# Design review: an antibody Fv against a low-complexity protein from uncultured archaeon A07HR60

The surface covered by this antibody Fv was a patch of neighbouring loops on a low-complexity protein from the uncultured archaeon A07HR60. It was mostly polar, with asparagines, threonines and charged side chains set among glycines and a few leucines. No binding measurements enter this review; every structure and every effect is a prediction.

Target sequence: MTQDDLSIPNSDEISPADIHPNANLSEASLRNANLSGADLRGADLQDANLTAADLRESLLTGADLSNADVEDADFTDAHLENADLPADFDTDR

Starting design: VH: QVQLVQSGAEVKKPGASVKVSCKASGYTDGFYLIHWVRQAPGQGLEWMGWINPEVGIPNYAQKFQGRVTMTRDTSISTAYMELSRLRSDDTAVYYCARMIFDYDSGDLKISVYWGQGTLVTVSS VL: DIQMTQSPSSLSASVGDRVTITCRASQSIKDSLNWYQQKPGKAPKLLIYAADNLESGVPSRFSGSGSGTDFTLTISSLQPEDFATYYCQQYYRAPNTFGQGTKVEIK

The predicted pose of the binder on its target:
């Protein structure tokens, strides 16, 4: 899965080109987004809506997901080293 | 190769503040975070926080929230850690460390470069 | 926060001994664990990253193993320069945490 396969169906303001290291995606509408394999190292995802997003194999090292809505999001094989995660994040899924 | 050179030792009175600098020389390619770690005399390593130098956004350990400020100046390749309202139990060696995460080969490779440490002594 | 517990806190050993140091995480950290060596008056030195990867320039007598919650640093044949304090560090999640350290002393 490469960056070219990203899709963001539920936002008028965020496109695949906005998905990169250190991106400011605070409060972004990313519900149902296909972010598999995305490079989001150091991204600000505070308060983002990631409900049902596909984040498989993404790079989230050092990303800030504080207060993000991650219900039904798929983090299988994601890199979350040094990430700041929402309080209800369940790593045993 | 990256070399990290920290500012010199400081002696402070309780209630004062200290600002430690950490200057990098050499080139770093890729994603990294700058960590601050302290070590009180005869004690273990204690993580204080990190700063993402690209965007200037820190992440602080809860113990230091409200007393620590981590910043950087990209024009001189220098990171700073400032600790306020110093107490005698803040006496420690303060280290900066650059932690680099490299995924280019498909496997994670980590490199860590440490500064030489800065002794801060807080005495009444 | 993820707590890291090292054991033993100290040990005495002779040159040539096999030394084993353990680190236990309060929850799974997968393989996001580093081992450091620190000698008095010096900054820590990275030995092992991602649980079992030997850092360049580190002697092959050092090895790491484990995943999840239980991790081991092994020195297969202790040398005089290996008398130091050893720390594990998890970086699976913020805030990062270190183990309390294990001091390896000459017997």
């Amino acid at each position: 899965m490469t960056q070219d396969d990203l899709s963001i169906p539920n936002s008028d303001e965020i496109s695949p080109a906005d998905i990169h290291p250190n991106a400011n995606l605070s409060e972004a509408s990313l519900r149902n987004a296909n972010l598999s394999g995305a490079d989001l190292r150091g991204a600000d995802l505070q308060d983002a809506n990631l409900t049902a997003a596909d984040l498989r194999e993404s790079l989230l090292t050092g990303a800030d997901l504080s207060n993000a809505d991650v219900e039904d999001a798929d983090f299988t094989d994601a890199h979350l080293e040094n990430a700041d995660l929402p309080a209800d994040f369940d790593t045993d899924r | 190769q990256v070399q990290l050179v920290q500012s010199g030792a400081e002696v402070k009175k309780p209630g004062a503040s200290v600002k430690v600098s950490c200057k990098a020389s050499g080139y770093t390619d890729g994603f990294y975070l700058i960590h601050w770690v302290r070590q009180a005399p005869g004690q273990g390593l204690e993580w204080m926080g990190w700063i993402n130098p690209e965007v200037g956004i820190p992440n602080y350990a809860q113990k230091f929230q409200g007393r620590v400020t981590m910043t950087r100046d990209t024009s001189i390749s220098t990171a700073y850690m400032e600790l306020s309202r110093l107490r005698s139990d803040d006496t420690a060696v303060y280290y900066c460390a650059r932690m680099i995460f490299d995924y280019d080969s498909g496997d994670l490779k980590i490199s860590v470069y440490w500064g030489q440490g800065t002794l801060v002594t807080v005495s009444s | 926060d993820i707590q890291m517990t090292q054991s033993p806190s100290s040990l005495s050993a002779s040159v040539g001994d096999r030394v084993t140091i353990t680190c236990r995480a309060s929850q799974s950290i997968k393989d996001s664990l580093n081992w450091y060596q620190q000698k008095p008056g010096k900054a820590p030195k990275l030995l092992i990253y991602a649980a079992d990867n030997l850092e360049s320039g580190v002697p092959s007598r050092f090895s790491g193993s484990g995943s999840g919650t239980d991790f081991t640093l092994t020195i297969s044949s202790l040398q005089p320069e290996d008398f130091a304090t050893y720390y594990c560090q998890q970086y699976y999640r913020a805030p990062n945490t270190f183990g309390q350290g294990t001091k390896v002393e000459i017997k």

HC and LC mark residues of the binder's heavy and light chains. Numbering runs sequentially along each chain and follows no antibody scheme.

In the starting design, HC Phe31 lay against target Arg41, Gly42 and Thr61, while CDR-H2 met target Asn22 and Asp84. CDR-H3 spanned target Arg41, Leu59, Thr61, His79 and Glu81, and CDR-L3 ran along the loop that holds target Glu81 and Asn82. Each mutant was built on, and compared with, the best design up to that point, called the working design.

## LC S32N

Replacing LC Ser32 in CDR-L1 with asparagine left the ranking about the same. The serine only grazed target Glu81, and so did the asparagine. The longer polar side chain found no new partner, and the starting design remained the working design.

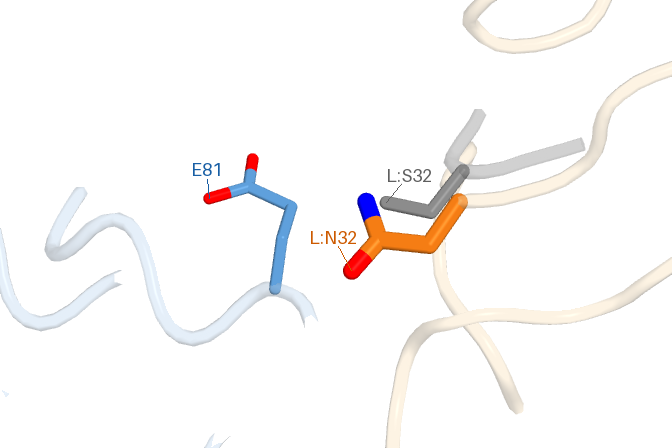
LC S32N beside target Glu81, with the old side chain in gray, the new one in orange and the target in blue. Dashes in these pictures mark polar contacts in a single prediction; the text follows the consensus of the predictions, so the two can differ.

## HC E54Q

The HC E54Q mutant, in CDR-H2, ranked level with the working design and was set aside. Glutamate and glutamine both rested against target Asn22. Since the two are similar in shape, the negative charge probably contributed little to this contact with a neutral residue.

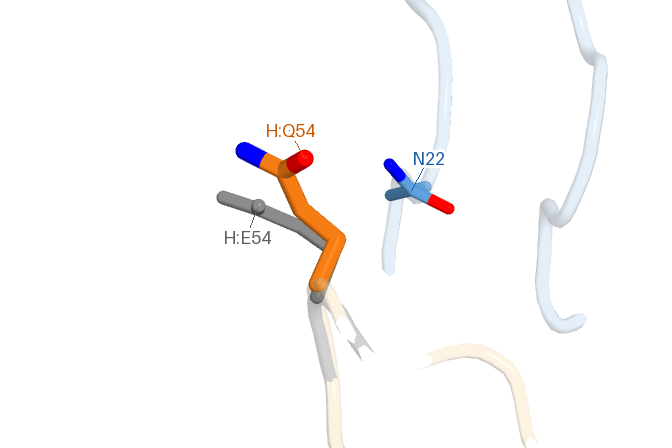
HC E54Q shown with target Asn22.

## LC Y92L

Leucine in place of LC Tyr92, in CDR-L3, was predicted to improve binding. The tyrosine had brushed target Leu80, Glu81, Asn82, Ala83 and Thr91 without settling against any of them. With leucine, the backbone at this position formed a hydrogen bond to the backbone of target Asn82, although HC Leu33 lost its packing against that residue.

Because the new bond joined main-chain atoms, the side chain probably helped indirectly: removing a bulky, poorly seated ring may have let the two loops fit more closely. This mutant became the working design.

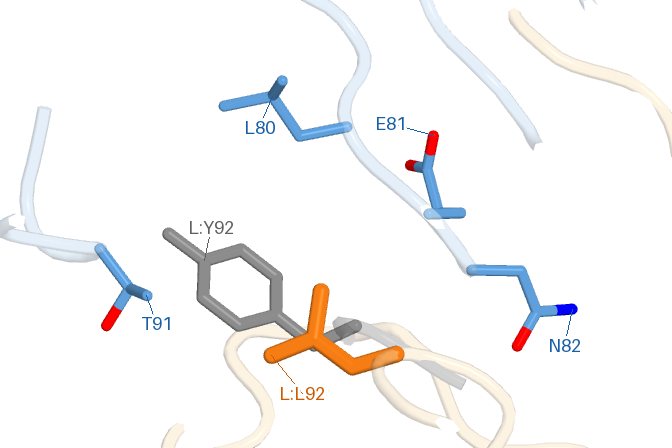
LC Y92L with target Leu80, Glu81, Asn82 and Thr91.

## HC L108K

Predicted affinity hardly moved when HC Leu108 in CDR-H3 became lysine. The leucine had made only glancing contact with target Glu81, whereas the lysine formed a salt bridge to it. Elsewhere, HC Tyr103 gained packing against target Thr61, and LC Asp31 came close to the like charge of target Glu81.

That repulsion, or the cost of stripping water from the charged groups, may have cancelled the benefit of the ion pair. The substitution was not kept.

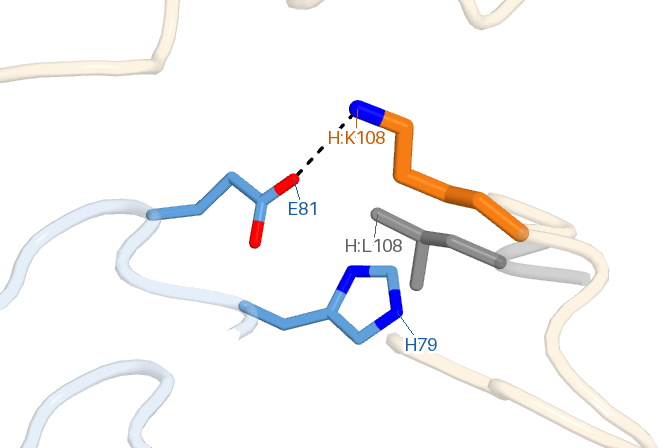
HC L108K with target His79 and Glu81.

## HC N52W

The mutant carrying HC N52W in CDR-H2 ranked far worse and was discarded. HC Asn52 had been hydrogen-bonded to target Asn22. With tryptophan, the complex could not be modelled reliably, so no new contacts could be assigned. Loss of the asparagine's bond, compounded by a ring too large for the space, was a plausible cause.

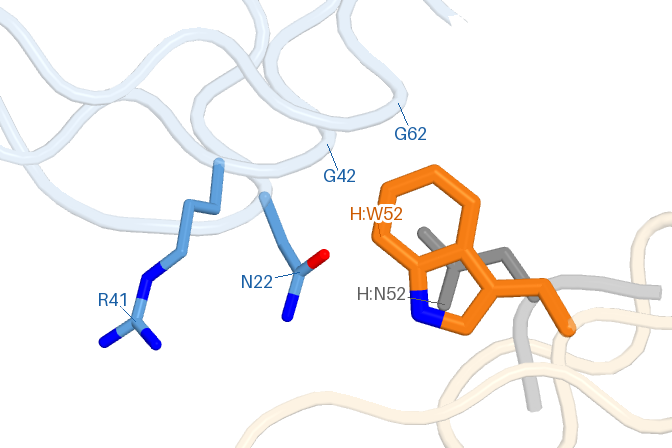
HC N52W with target Asn22, Arg41, Gly42 and Gly62.

## LC N96F

Changing LC Asn96 in CDR-L3 to phenylalanine was predicted to impair binding severely. The asparagine had formed a hydrogen bond with target Asn82, which a phenyl ring cannot replace. The mutant had no dependable docked arrangement, leaving the cause uncertain, but a large nonpolar group probably suited this polar contact poorly. LC Asn96 was retained.

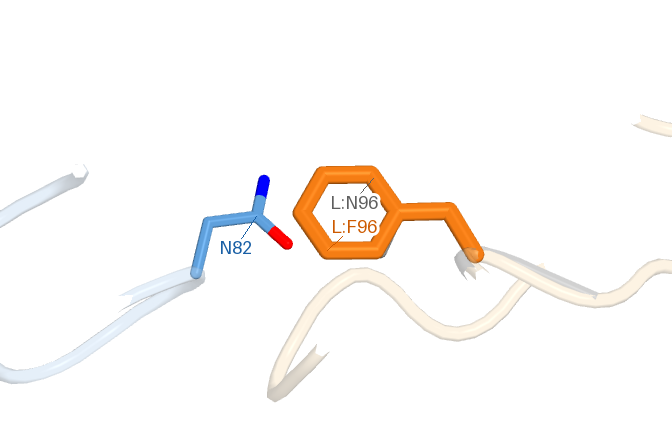
LC N96F laid onto the earlier design's pose, beside target Asn82.

## HC P58A

HC P58A, in CDR-H2, ranked neither higher nor lower to any clear degree. Neither proline nor alanine made a lasting contact with the target. Proline can matter by restricting a loop's shape, but this loop apparently tolerated its removal. The working design was unchanged.

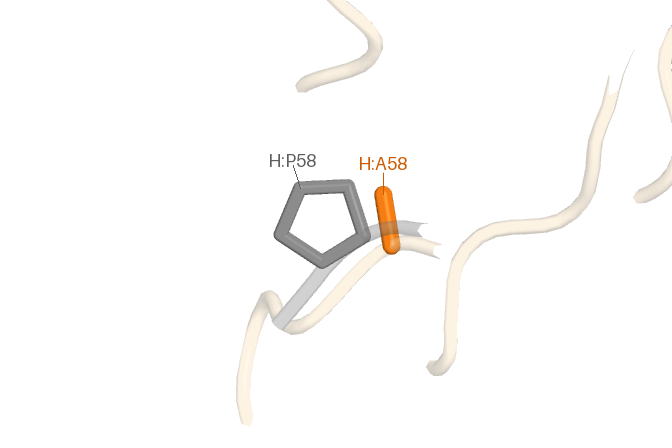
HC P58A, with no target residue near enough to be drawn.

## HC N52S

With serine at HC position 52, predicted affinity decreased. The hydrogen bond from HC Asn52 to target Asn22 gave way to a faint contact. Serine can also form hydrogen bonds, but it is shorter and probably could not span the gap. The asparagine stayed.

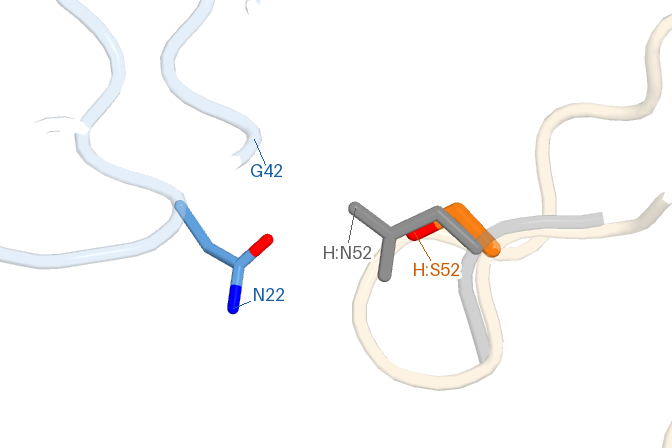
HC N52S with target Asn22 and Gly42.

## HC N52R

The HC N52R mutant was expected to be a weaker binder than the working design. Arginine gave up the bond to target Asn22 and reached other loops, forming hydrogen bonds to the backbone of target Gly62 and Ala63, packing against target Asp64 and making a salt bridge with target Asp84. HC Leu33 also regained its contact with target Asn82.

These gains were not enough, and the substitution was dropped. Taken with tryptophan and serine, the result suggested that this position depended on the particular fit of asparagine to target Asn22.

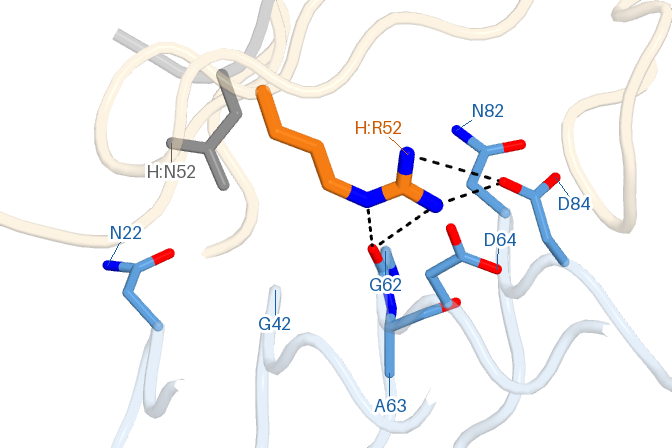
HC N52R among target Asn22, Gly42, Gly62, Ala63, Asp64, Asn82 and Asp84.

## LC K30M

Substituting methionine for LC Lys30 in CDR-L1 made no appreciable difference to the ranking. The lysine had skimmed target Thr91, Asp92 and Arg93, and the methionine skimmed only Thr91, while HC Leu33 again packed against target Asn82. Such loose contacts near the target's C terminus seemed to count for little, and the lysine was left in place.

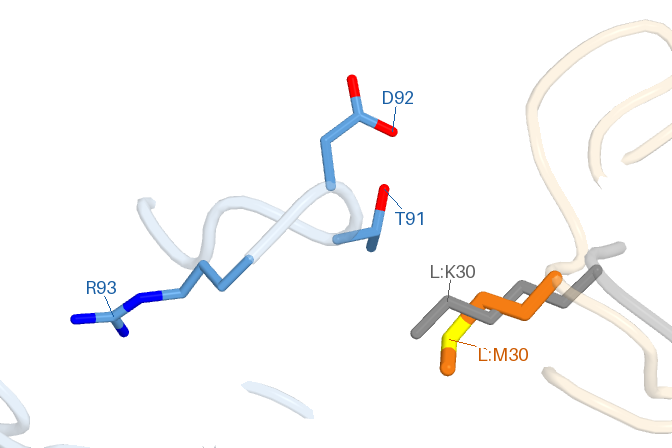
LC K30M with target Thr91, Asp92 and Arg93.

## HC F31L

HC F31L, in CDR-H1, ranked lower. The phenylalanine had covered target Arg41, Gly42 and Thr61, while leucine kept Arg41 and Thr61 but lost Gly42. Added packing of HC Leu33 against target Asn82 and of HC Phe101 against target Glu81 did not compensate.

Glycine leaves the backbone exposed, and a flat ring probably lay on that surface better than a branched side chain could. The mutant was not carried forward.

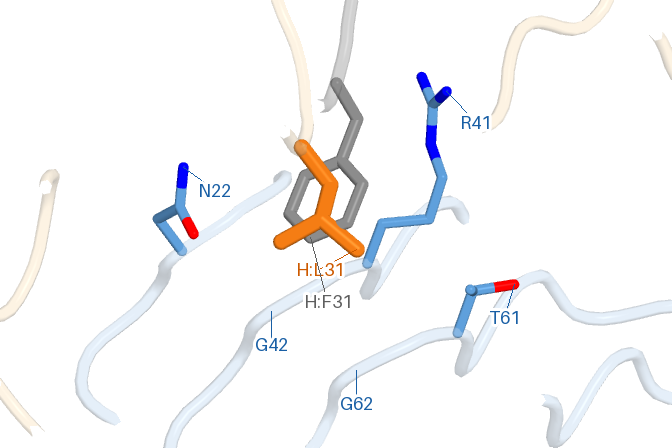
HC F31L with target Asn22, Arg41, Gly42, Thr61 and Gly62.

## HC F101I

Isoleucine in place of HC Phe101, in CDR-H3, was predicted to impair binding. The phenylalanine residue had made a backbone hydrogen bond to target Arg41 and packed against target Thr61. Isoleucine kept the Thr61 contact and added one with target Glu81, but the bond to Arg41 disappeared. HC Leu33 and HC Trp50 gained packing against target Asn82, and LC Ser28 gained a backbone hydrogen bond to target Thr91.

Losing the link to Arg41 may have outweighed these additions, perhaps because a side chain branched so near the backbone shifted the loop. The substitution was rejected.

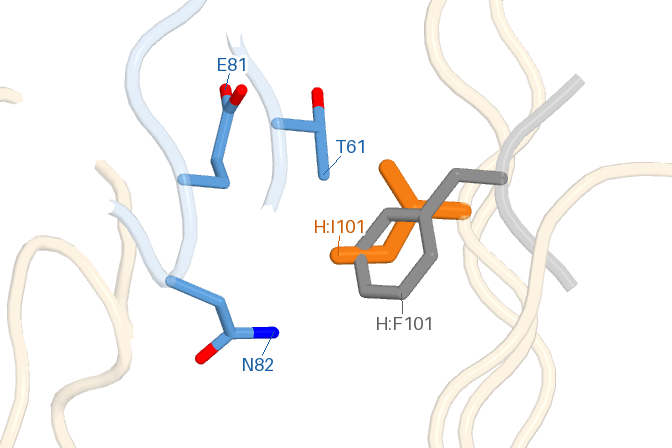
HC F101I with target Thr61, Glu81 and Asn82.

## LC S32P

The LC S32P mutant ranked about even with the working design. Proline sat against target Glu81 more fully than serine had, and HC Leu33 recovered its contact with target Asn82. As with asparagine, this CDR-L1 position accepted the change without a clear benefit, so the serine remained.

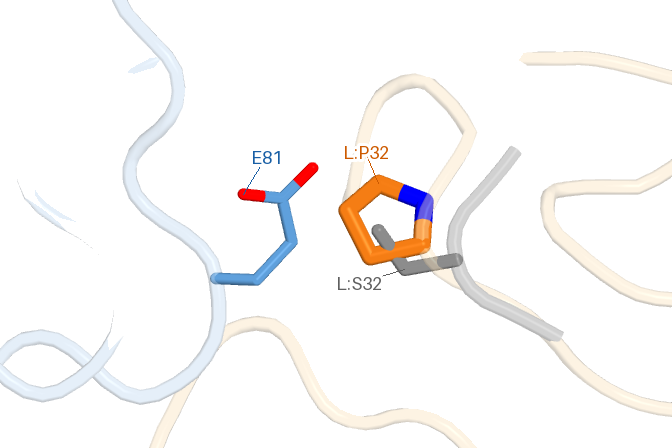
LC S32P next to target Glu81.

## HC I57R

Predicted affinity increased when HC Ile57 in CDR-H2 became arginine. The isoleucine had no consistent contact with the target, whereas the arginine reached target Asp64 and packed against it. HC Trp50 gained both a hydrogen bond and packing with target Asn82, and HC Leu33 packed there too.

A long, positive side chain probably suited this acidic part of the surface, though the closer fit around Asn82 may have shared in the effect. Arginine at HC position 52 had also reached Asp64, but here no existing bond was sacrificed. HC I57R joined LC Y92L in the working design.

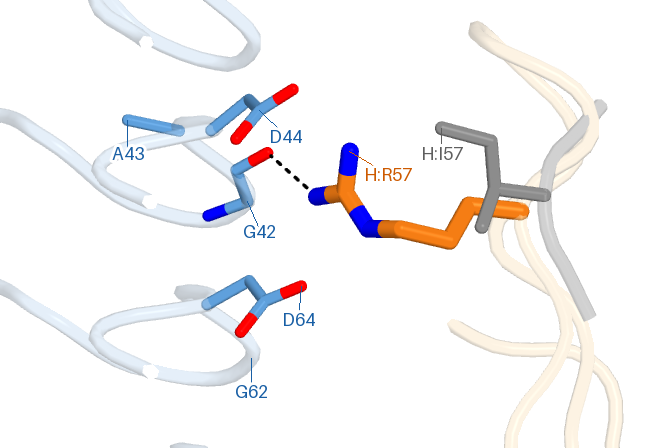
HC I57R with target Gly42, Ala43, Asp44, Gly62 and Asp64.

## HC F101D

With aspartate replacing HC Phe101, the mutant was expected to be a stronger binder. It preserved the backbone hydrogen bond to target Arg41 and the packing against target Thr61, and added a salt bridge to Arg41 and a hydrogen bond to Thr61. HC Tyr103 lost its own hydrogen bond to that threonine, and HC Leu33 lost contact with target Asn82.

The carboxylate appeared to complement the arginine's charge and the threonine's hydroxyl in a way that neither phenylalanine nor isoleucine could. The substitution was added to the working design.

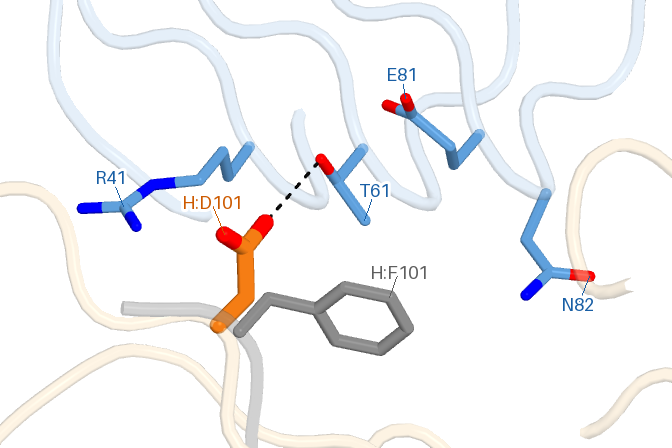
HC F101D with target Arg41, Thr61, Glu81 and Asn82.

## HC F31Y

The HC F31Y mutant ranked worse and was not kept. Tyrosine lay against target Arg41, Gly42 and Thr61 just as phenylalanine had, so the contacts did not explain the result. One possibility was that the added hydroxyl became partly buried without finding a partner.

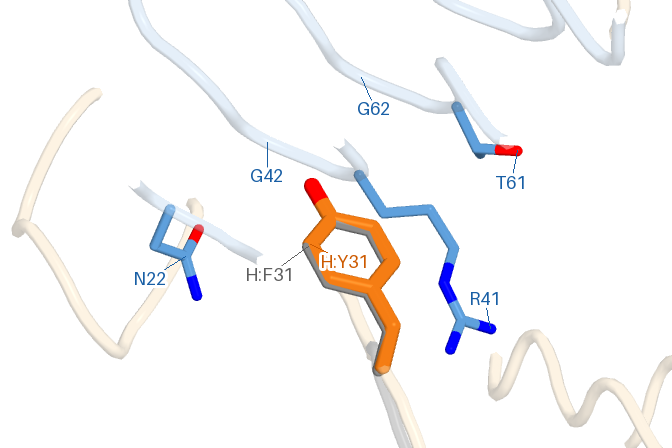
HC F31Y with target Asn22, Arg41, Gly42, Thr61 and Gly62.

## LC Y91R

Exchanging LC Tyr91 in CDR-L3 for arginine decreased predicted affinity. Both residues packed against target Glu81, but arginine lost the backbone hydrogen bond to target Asn82 and formed no salt bridge with the glutamate. LC Asp31 moved near the like charge of target Glu81, and HC Asp101 lost its hydrogen bond and packing with target Thr61.

The tyrosine may therefore have helped to position CDR-H3 as well as its own loop. It stayed in the working design.

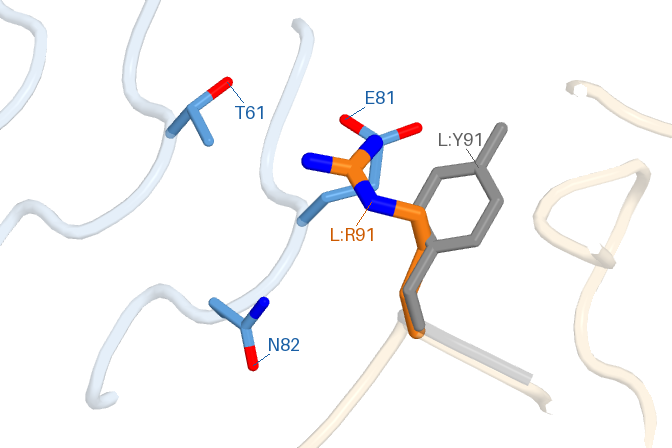
LC Y91R with target Thr61, Glu81 and Asn82.

## HC I57R/F101D with LC Y92L

The best design overall combined HC I57R/F101D with LC Y92L. It ranked far better than the starting design, and its interface was modelled with confidence.

Final design: VH: QVQLVQSGAEVKKPGASVKVSCKASGYTDGFYLIHWVRQAPGQGLEWMGWINPEVGRPNYAQKFQGRVTMTRDTSISTAYMELSRLRSDDTAVYYCARMIDDYDSGDLKISVYWGQGTLVTVSS VL: DIQMTQSPSSLSASVGDRVTITCRASQSIKDSLNWYQQKPGKAPKLLIYAADNLESGVPSRFSGSGSGTDFTLTISSLQPEDFATYYCQQYLRAPNTFGQGTKVEIK

In this complex, HC Arg57 formed a salt bridge with target Asp84 and a hydrogen bond to the backbone of target Gly62. That differed from its earlier contact with target Asp64, so its exact partner was less certain than its general location. LC Leu92 packed against target Glu81 while keeping its backbone bond to target Asn82, and LC Ser32 was hydrogen-bonded to Glu81. In CDR-H3, HC Tyr103 rested on target Leu59 and HC Leu108 on target His79.

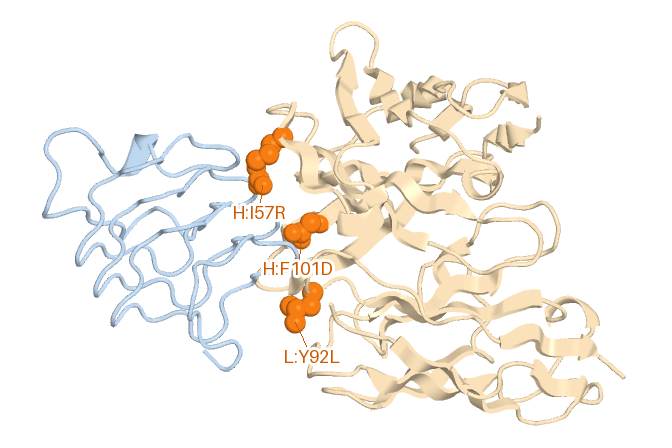
The whole final complex, with the target in pale blue, the binder in pale orange and the side chains of HC I57R/F101D and LC Y92L as orange spheres.

## What this target wants from a binder

The predictions favored well-placed polar contacts, particularly around target Asn82. That residue was held by HC Trp50 and LC Asn96 and through backbone hydrogen bonds involving LC Tyr91, Leu92 and Ala94. In CDR-L3, the preferred side chains among those tried were an aromatic ring at LC position 91, leucine at 92 and a small amide at 96.

On the heavy chain, the predictions favored a plain phenyl ring at position 31 over target Arg41, Gly42 and Thr61, and asparagine at 52 for target Asn22. They also favored arginine at 57, facing target Asp64 and Asp84, and a short acidic side chain at 101 for target Arg41 and Thr61. The substitutions tried at HC positions 54, 58 and 108 and LC positions 30 and 32 made little difference.

The predictions argued most strongly against large aromatic residues in place of HC Asn52 or LC Asn96. They also disfavored even conservative changes to HC Phe31, and trading an established hydrogen bond for extra contacts elsewhere. A complementary charge was not sufficient by itself: the charges that raised predicted affinity were those at HC positions 57 and 101, which added to the interface without giving up a bond made at that position.